The binder covers a mostly helical face of a YgiT-type zinc finger protein from a Chloroflexota bacterium, where hydrophobic side chains lie among charged and polar ones.

Target sequence: MSASSDELRSRLQERAYEAIENLLRQKAGRRDLSMSEMEDLVGDLEIELRQSLLQEMVVDAQQTRPGLCERCGGKLRYKGKKSRQVVTLRGEVKVERDYYQCQTCGKGHFPPG

Starting 65-residue binder: SSEEIEISKILIDILKEVFEKLVEEGDEEAVEILYRLVLKIANRINPGLGRKIYEEFEKKIRERQ

The two are predicted to dock like this:
């Protein structure tokens, strides 16, 4: 079990607990739940939790330096600096940038910017 | 649909612990809602998984009594 996986799990559990409590507070004062009302609550909760999970997965990916592989979502490993050629009006100019490589599929990545 | 199944499995795993907390707190209304949600998701993936979740949750509710 990795620490980052446990942290994501904990954040999502906290959001789930809050979503359930908030939904029930919005219902405060309603004494009896019909079958239809219960199904509506379950449906609303599922939608909320799926969106919260997706949002947390996006946030976690953005917090990973430099993020996850664009191709497959795998983890990136820092590989040092790598030259890129940029065509200018004067010809080619070499620029050195930090370089990362996906551990799963092998695709190379540069940081944004 | 493969992505939906993966998301559903992650949700079930996360929600099991939330279920346990709600049972310990005695919040019967929240327990019922979460119970129905997790079973709905589990049955959508695999009816056998839904049955296992049902049995697990019923056991935890009885143990809390």
């Amino acid at each position: 079990m990795s620490a980052s996986s446990d942290e994501l799990r904990s954040r999502l559990q906290e959001r789930a607990y809050e979503a359930i409590e908030n939904l029930l507070r919005q219902k405060a004062g309603r004494r009896d739940l019909s079958m239809s009302e219960m199904e509506d609550l379950v449906g609303d909760l599922e939608i909320e939790l799926r969106q919260s999970l997706l949002q947390e997965m996006v946030v976690d990916a953005q917090q990973t330096r430099p993020g996850l592989c664009e191709r497959c979502g795998g983890k990136l490993r820092y590989k040092g600096k790598k030259s890129r050629q940029v065509v200018t009006l004067r010809g080619e100019v070499k620029v050195e940038r930090d370089y990362y490589q996906c551990q799963t599929c092998g695709k190379g990545h540069f940081p944004p910017g | 649909s493969s992505e939906e199944i993966e998301i559903s499995k992650i949700l079930i795993d996360i929600l099991k612990e939330v279920f346990e907390k709600l049972v310990e707190e005695g919040d019967e209304e929240a327990v019922e809602i979460l119970y129905r949600l997790v079973l709905k998701i589990a049955n959508r993936i695999n009816p056998g998984l839904g049955r296992k979740i049902y049995e697990e949750f019923e056991k935890k509710i009885r143990e809390r009594q």

All structures here are computed, and every verdict on binding is a prediction drawn from a modelled interface, not a measurement. Each round makes replacements in the baseline, the best design so far.

## Round 1

Q: How does predicted binding shift, if at all, with E32K+L37A+K40L?

A: It shifts downward. Binder L37 lay against target V42, L45 and E46, whereas alanine only grazes V42 and L45. Binder L40 reaches target V42 but forfeits lysine's salt bridge to target E46. Either loss could matter, while position 32 makes no steady contact in either form.

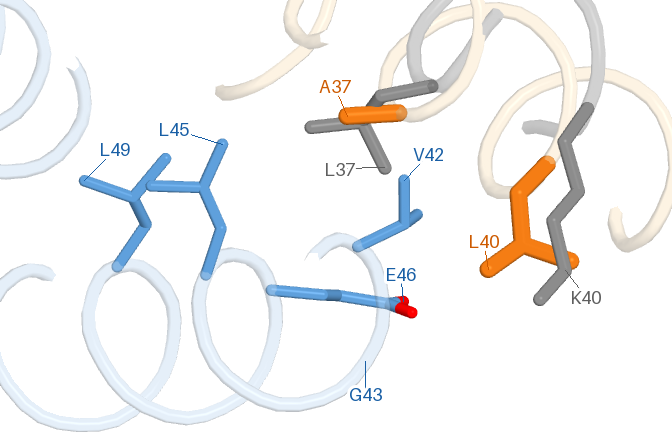
L37A+K40L near target V42, L45 and E46, with old side chains gray, new ones orange and target residues blue. Dashes in these pictures mark polar contacts in a single prediction; the discussion ignores those that don't recur across predictions.

## Round 2

Q: Is L34Y+L37V predicted to be better, worse or a tie?

A: Far worse, with no reliable placement on the target. Binder L34 rested on target I20, and binder L37 on target V42, L45 and E46. Tyrosine may crowd the first site, or valine underfill the second.

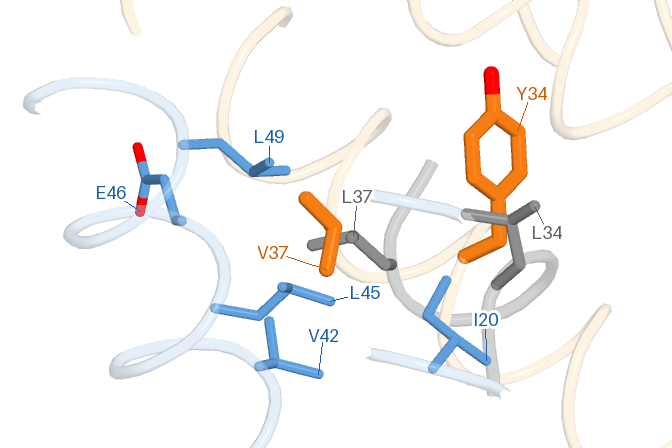
L34Y+L37V near target I20, V42, L45 and E46.

## Round 3

Q: Does E17Y+A30L gain or lose predicted affinity?

A: It loses a great deal, and the modelled pose becomes uncertain. Binder E17 had a salt bridge to target R9 and a hydrogen bond to target Q13, while binder A30 brushed target I20 and L24. Both replacements add bulk, so crowding is plausible.

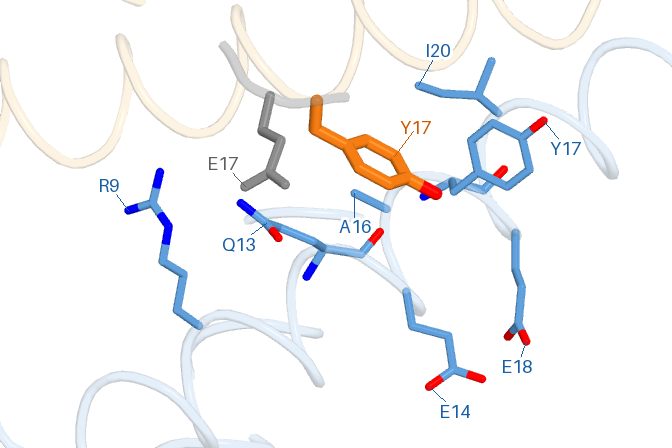
E17Y, laid onto the earlier pose, near target R9 and Q13.

## Round 4

Q: Which way, if any, does I7M+L11A move predicted binding?

A: Sharply downward, leaving no trustworthy pose. Binder I7 met target L53 and L54, and binder L11 met target L49, R50 and L53. Alanine probably leaves a hollow over this leucine patch, though methionine's part cannot be separated.

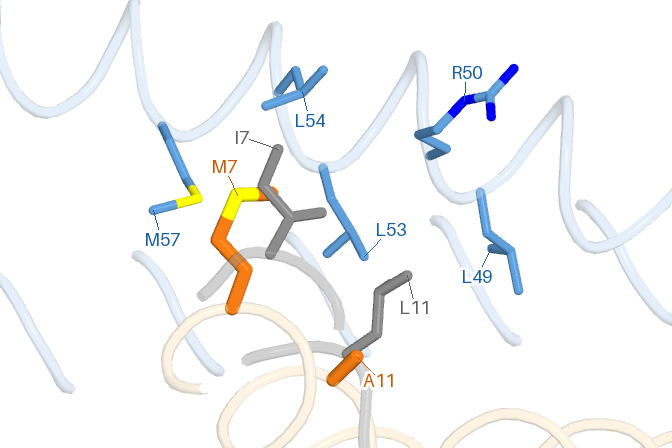
I7M+L11A near target L49, R50, L53 and L54.

## Round 5

Q: Which tag fits the prediction for I7Q+E17T: better, worse or tie?

A: Better, and this becomes the baseline. Binder Q7 keeps contact with target L53 but not L54. Binder T17 leans against target Q13, giving up glutamate's hydrogen bond there and its salt bridge to target R9. Binder E4 now reaches target L89, but the contacts do not clearly explain the gain.

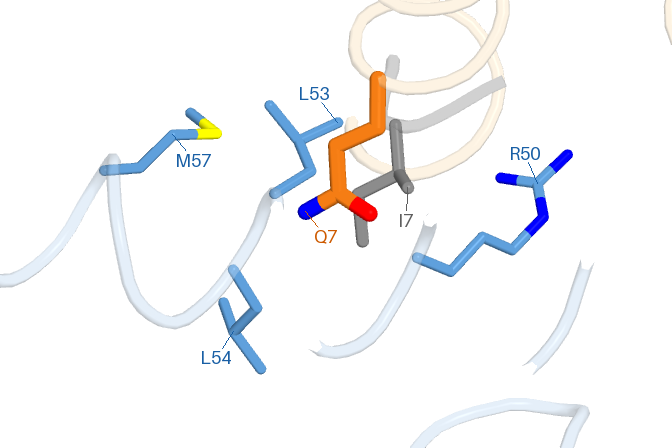
I7Q near target L53, L54 and M57.

## Round 6

Q: Is E4R+S8D+L22Y expected to gain or lose affinity?

A: Neither; predicted affinity is about unchanged, and the baseline stays. Binder Y22 keeps leucine's contact with target Y17, adds target I20 and hydrogen-bonds to target E21. Binder D8 turns serine's hydrogen bond with target R50 into a salt bridge. However, D8 sits near target E46, and binder R4 near target R50, so like-charge repulsion may cancel the benefits.

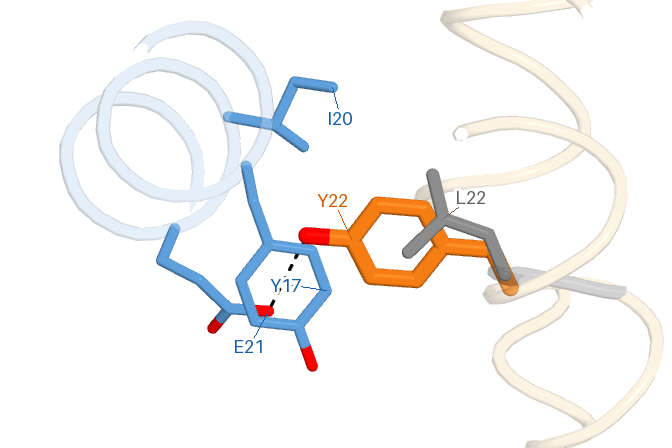
L22Y near target Y17, I20 and E21.

## Round 7

Q: What happens to predicted binding with I5E+I10L+L22Y?

A: It shifts upward, giving a new baseline. Binder Y22 again extends from target Y17 to I20 and E21, a mixed patch that should suit a ring tipped with a hydroxyl. Binder L10 only skims target L12 and L53, and position 5 has no steady contact. Tyrosine is the likeliest contributor, though it is not tested alone.

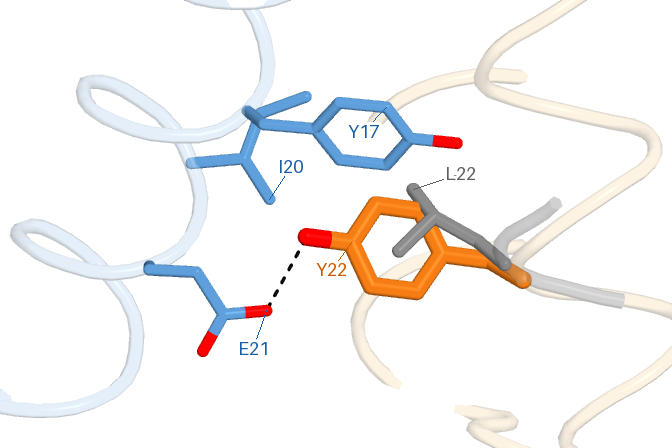
L22Y beside target Y17, I20 and E21.

## Round 8

Q: Better, worse or tie: what is predicted for I14N+Y22W?

A: Much worse, with no dependable pose. Binder I14 nestled against target R9, L12 and Q13, where polar asparagine may fit poorly. Tryptophan is also larger than binder Y22 and lacks the hydroxyl for target E21.

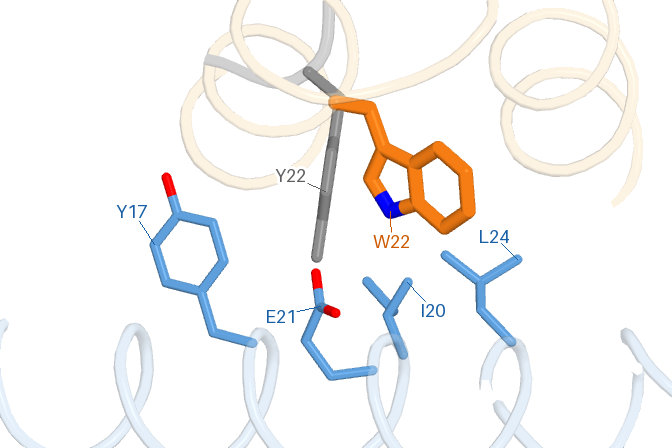
Y22W, laid onto the earlier pose, near target Y17, I20 and E21.

## Round 9

Q: Does modelled affinity rise or fall with K21E+Y22H?

A: Neither; it is about the same, so the baseline stands. Binder E21 has less contact with target Y17 than lysine did. Binder H22 still meets target Y17 but loses target I20 and the hydrogen bond to target E21, suggesting those extra contacts are not essential.

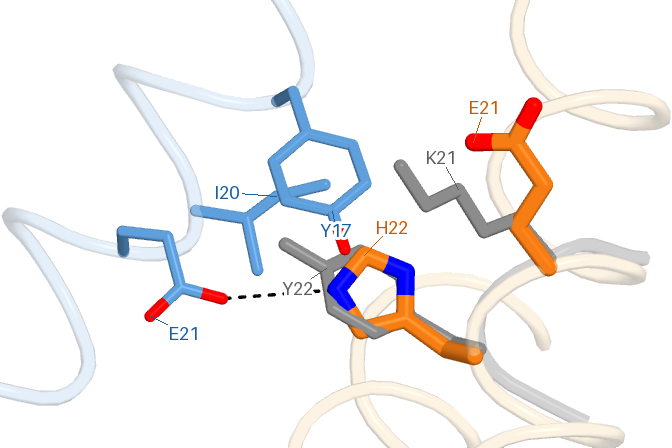
K21E+Y22H near target Y17, I20 and E21.

## Round 10

Q: How is binding predicted to shift with L15H+D27S?

A: Downward. Binder H15 keeps leucine's contact with target L49 and adds target A16, but a polar ring may be costly between these nonpolar residues. Binder position 27, in a loop, only brushes target L24 before and after.

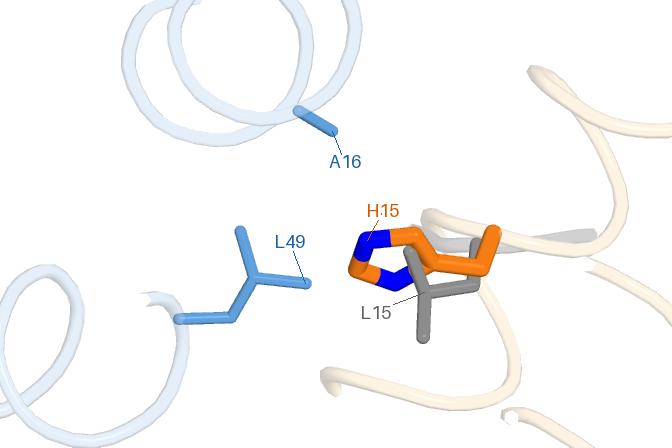
L15H near target A16 and L49.

## Round 11

Q: Would you tag Q7R+I14V as a predicted better, worse or tie?

A: Better, and both replacements enter the baseline. Binder R7 lies along target L53 and M57, as glutamine did, and binder V14 retains target R9, L12 and Q13. Binder L10 now settles against target L12, perhaps because the smaller valine leaves room.

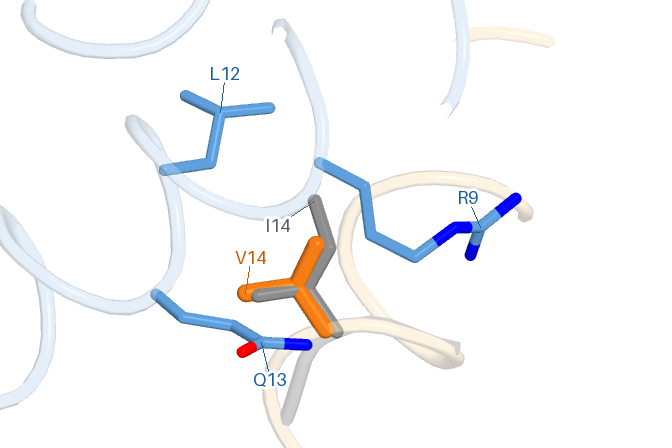
I14V near target R9, L12 and Q13.

## Round 12

Q: Is affinity predicted to be gained or lost with E4R+D13E+L49Y?

A: Lost. Binder E13 fails to keep aspartate's salt bridge to target R9, a possible cause. Binder R4 drops a faint contact with target L89, and binder position 49, in the third helix, has no steady target contact either way.

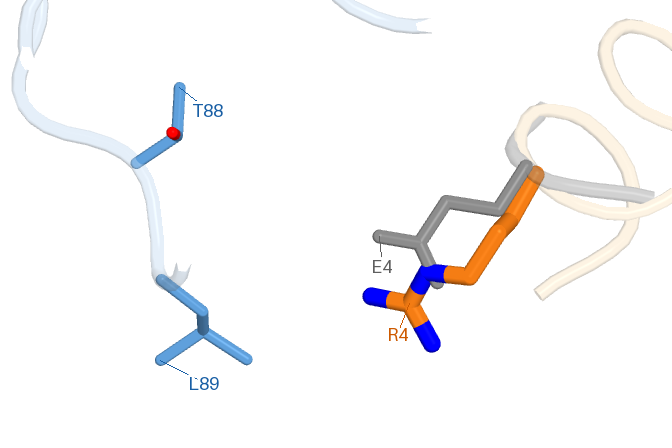
E4R near target T88 and L89.

## Round 13

Q: Does S8N+D13E shift predicted binding, and which way?

A: It shifts far downward. Yet binder N8 keeps the hydrogen bond to target R50, and this time binder E13 keeps the salt bridge to target R9. Binder I33 slips off target M38, but the contacts do not account for so large a drop.

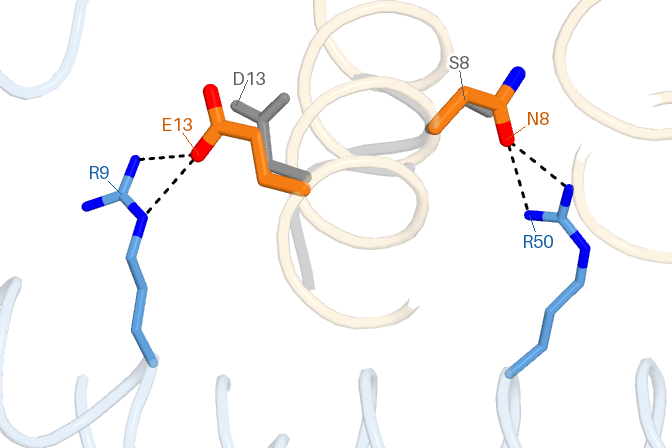
S8N+D13E near target R50 and R9.

## Round 14

Q: Is the forecast for L15R+R44L better, worse or a tie?

A: Far worse, and the binder cannot be placed with confidence. Arginine puts a charge where binder L15 met the hydrophobic target L49. Leucine cannot make binder R44's salt bridge to target E46. Either could be responsible.

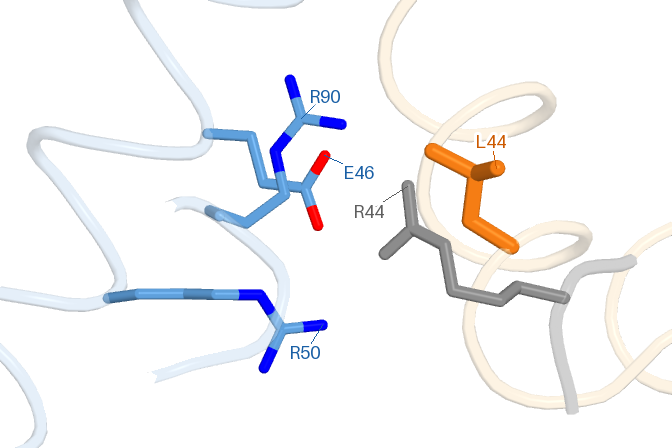
R44L, laid onto the earlier pose, near target E46, R50 and R90.

## Round 15

Q: Does S8N+E29D+R44K gain or lose computed affinity?

A: It loses heavily. Binder N8 and K44 preserve the links to target R50 and E46, respectively. The shorter binder D29, however, loses the salt bridge to target K27 and most contact with target L24. Binder L15 and I33 also lose hydrophobic contacts, suggesting a looser fit overall.

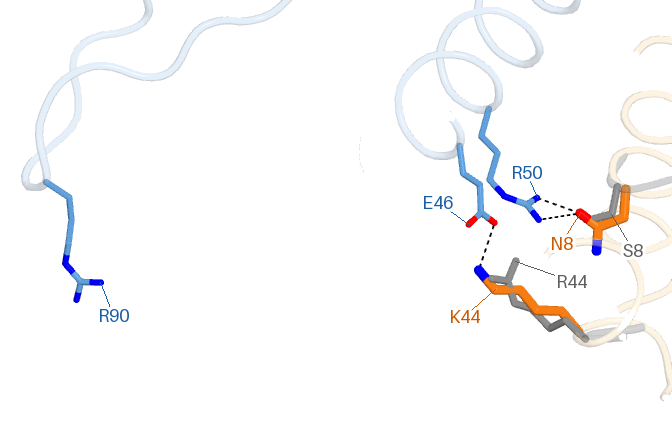
S8N+R44K near target E46, R50 and R90.

## Round 16

Q: Where does L15A+Y22H take predicted binding?

A: Downward. Binder A15 no longer reaches target L49. Binder H22 hydrogen-bonds to target E21 but trades target Y17 and I20 for L24. Since that histidine was tolerated in round 9, suspicion falls mainly on the alanine.

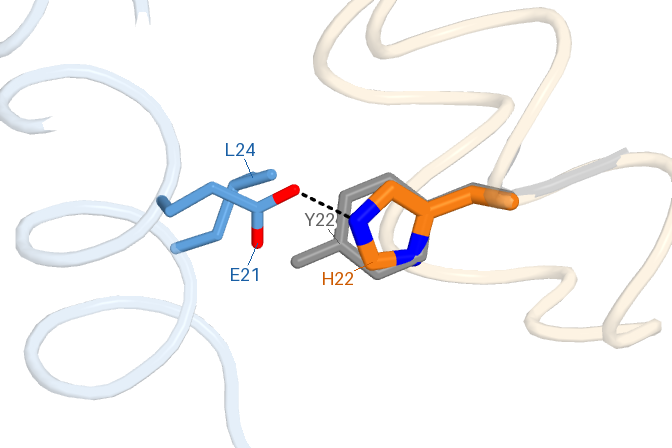
Y22H near target E21 and L24, with the old binder laid onto the new pose.

## Round 17

Q: Should D27V+K40R be tagged better, worse or tie in prediction?

A: A tie, so the baseline holds. Binder R40 keeps lysine's salt bridge to target E46 and adds another to target E39, without evident benefit. Binder V27, like aspartate, only grazes target L24.

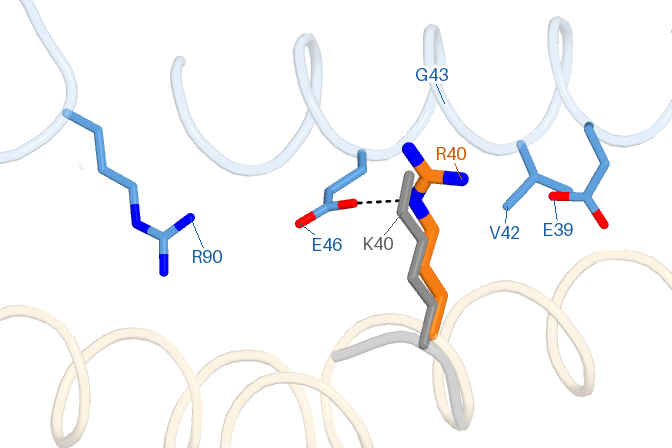
K40R near target E39 and E46.

## What this target wants

The best design comes from round 11 and carries I5E+I7R+I10L+I14V+E17T+L22Y. Its modelled interface is confident, and it is predicted to bind far better than the start.

Final sequence: SSEEEERSKLLIDVLKTVFEKYVEEGDEEAVEILYRLVLKIANRINPGLGRKIYEEFEKKIRERQ

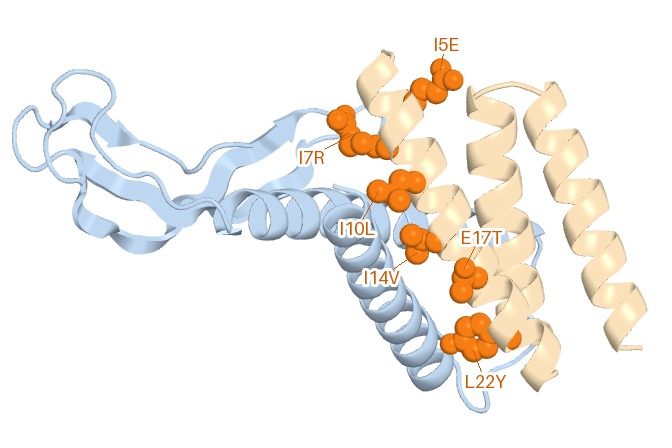
The whole final complex, with the target pale blue, the binder pale orange and side chains that differ from the start as orange spheres.

The predictions favor an aliphatic core: binder L11 and L15 by target R50 and L49, V14 and L10 by target L12, L34 on target I20, and L37 against target V42 and L45. Around it, they favor a long side chain at binder position 7 across target L53 and M57, a compact threonine at 17 by target Q13, and tyrosine, or possibly histidine, at 22 by target Y17.

The favored polar pairings are binder S8 with target R50, binder D13 with target R9, binder E29 with target K27, and positive residues at binder 40 and 44 with target E46.

The predictions argue against shrinking binder leucines 11, 15 and 37, making 14 or 15 polar, and adding bulk at 17, 30 or 34. Even the conservative S8N and D13E appear only in poorer variants, and an added salt bridge does not guarantee a gain. Because replacements always come in groups, these single-position preferences remain inferences.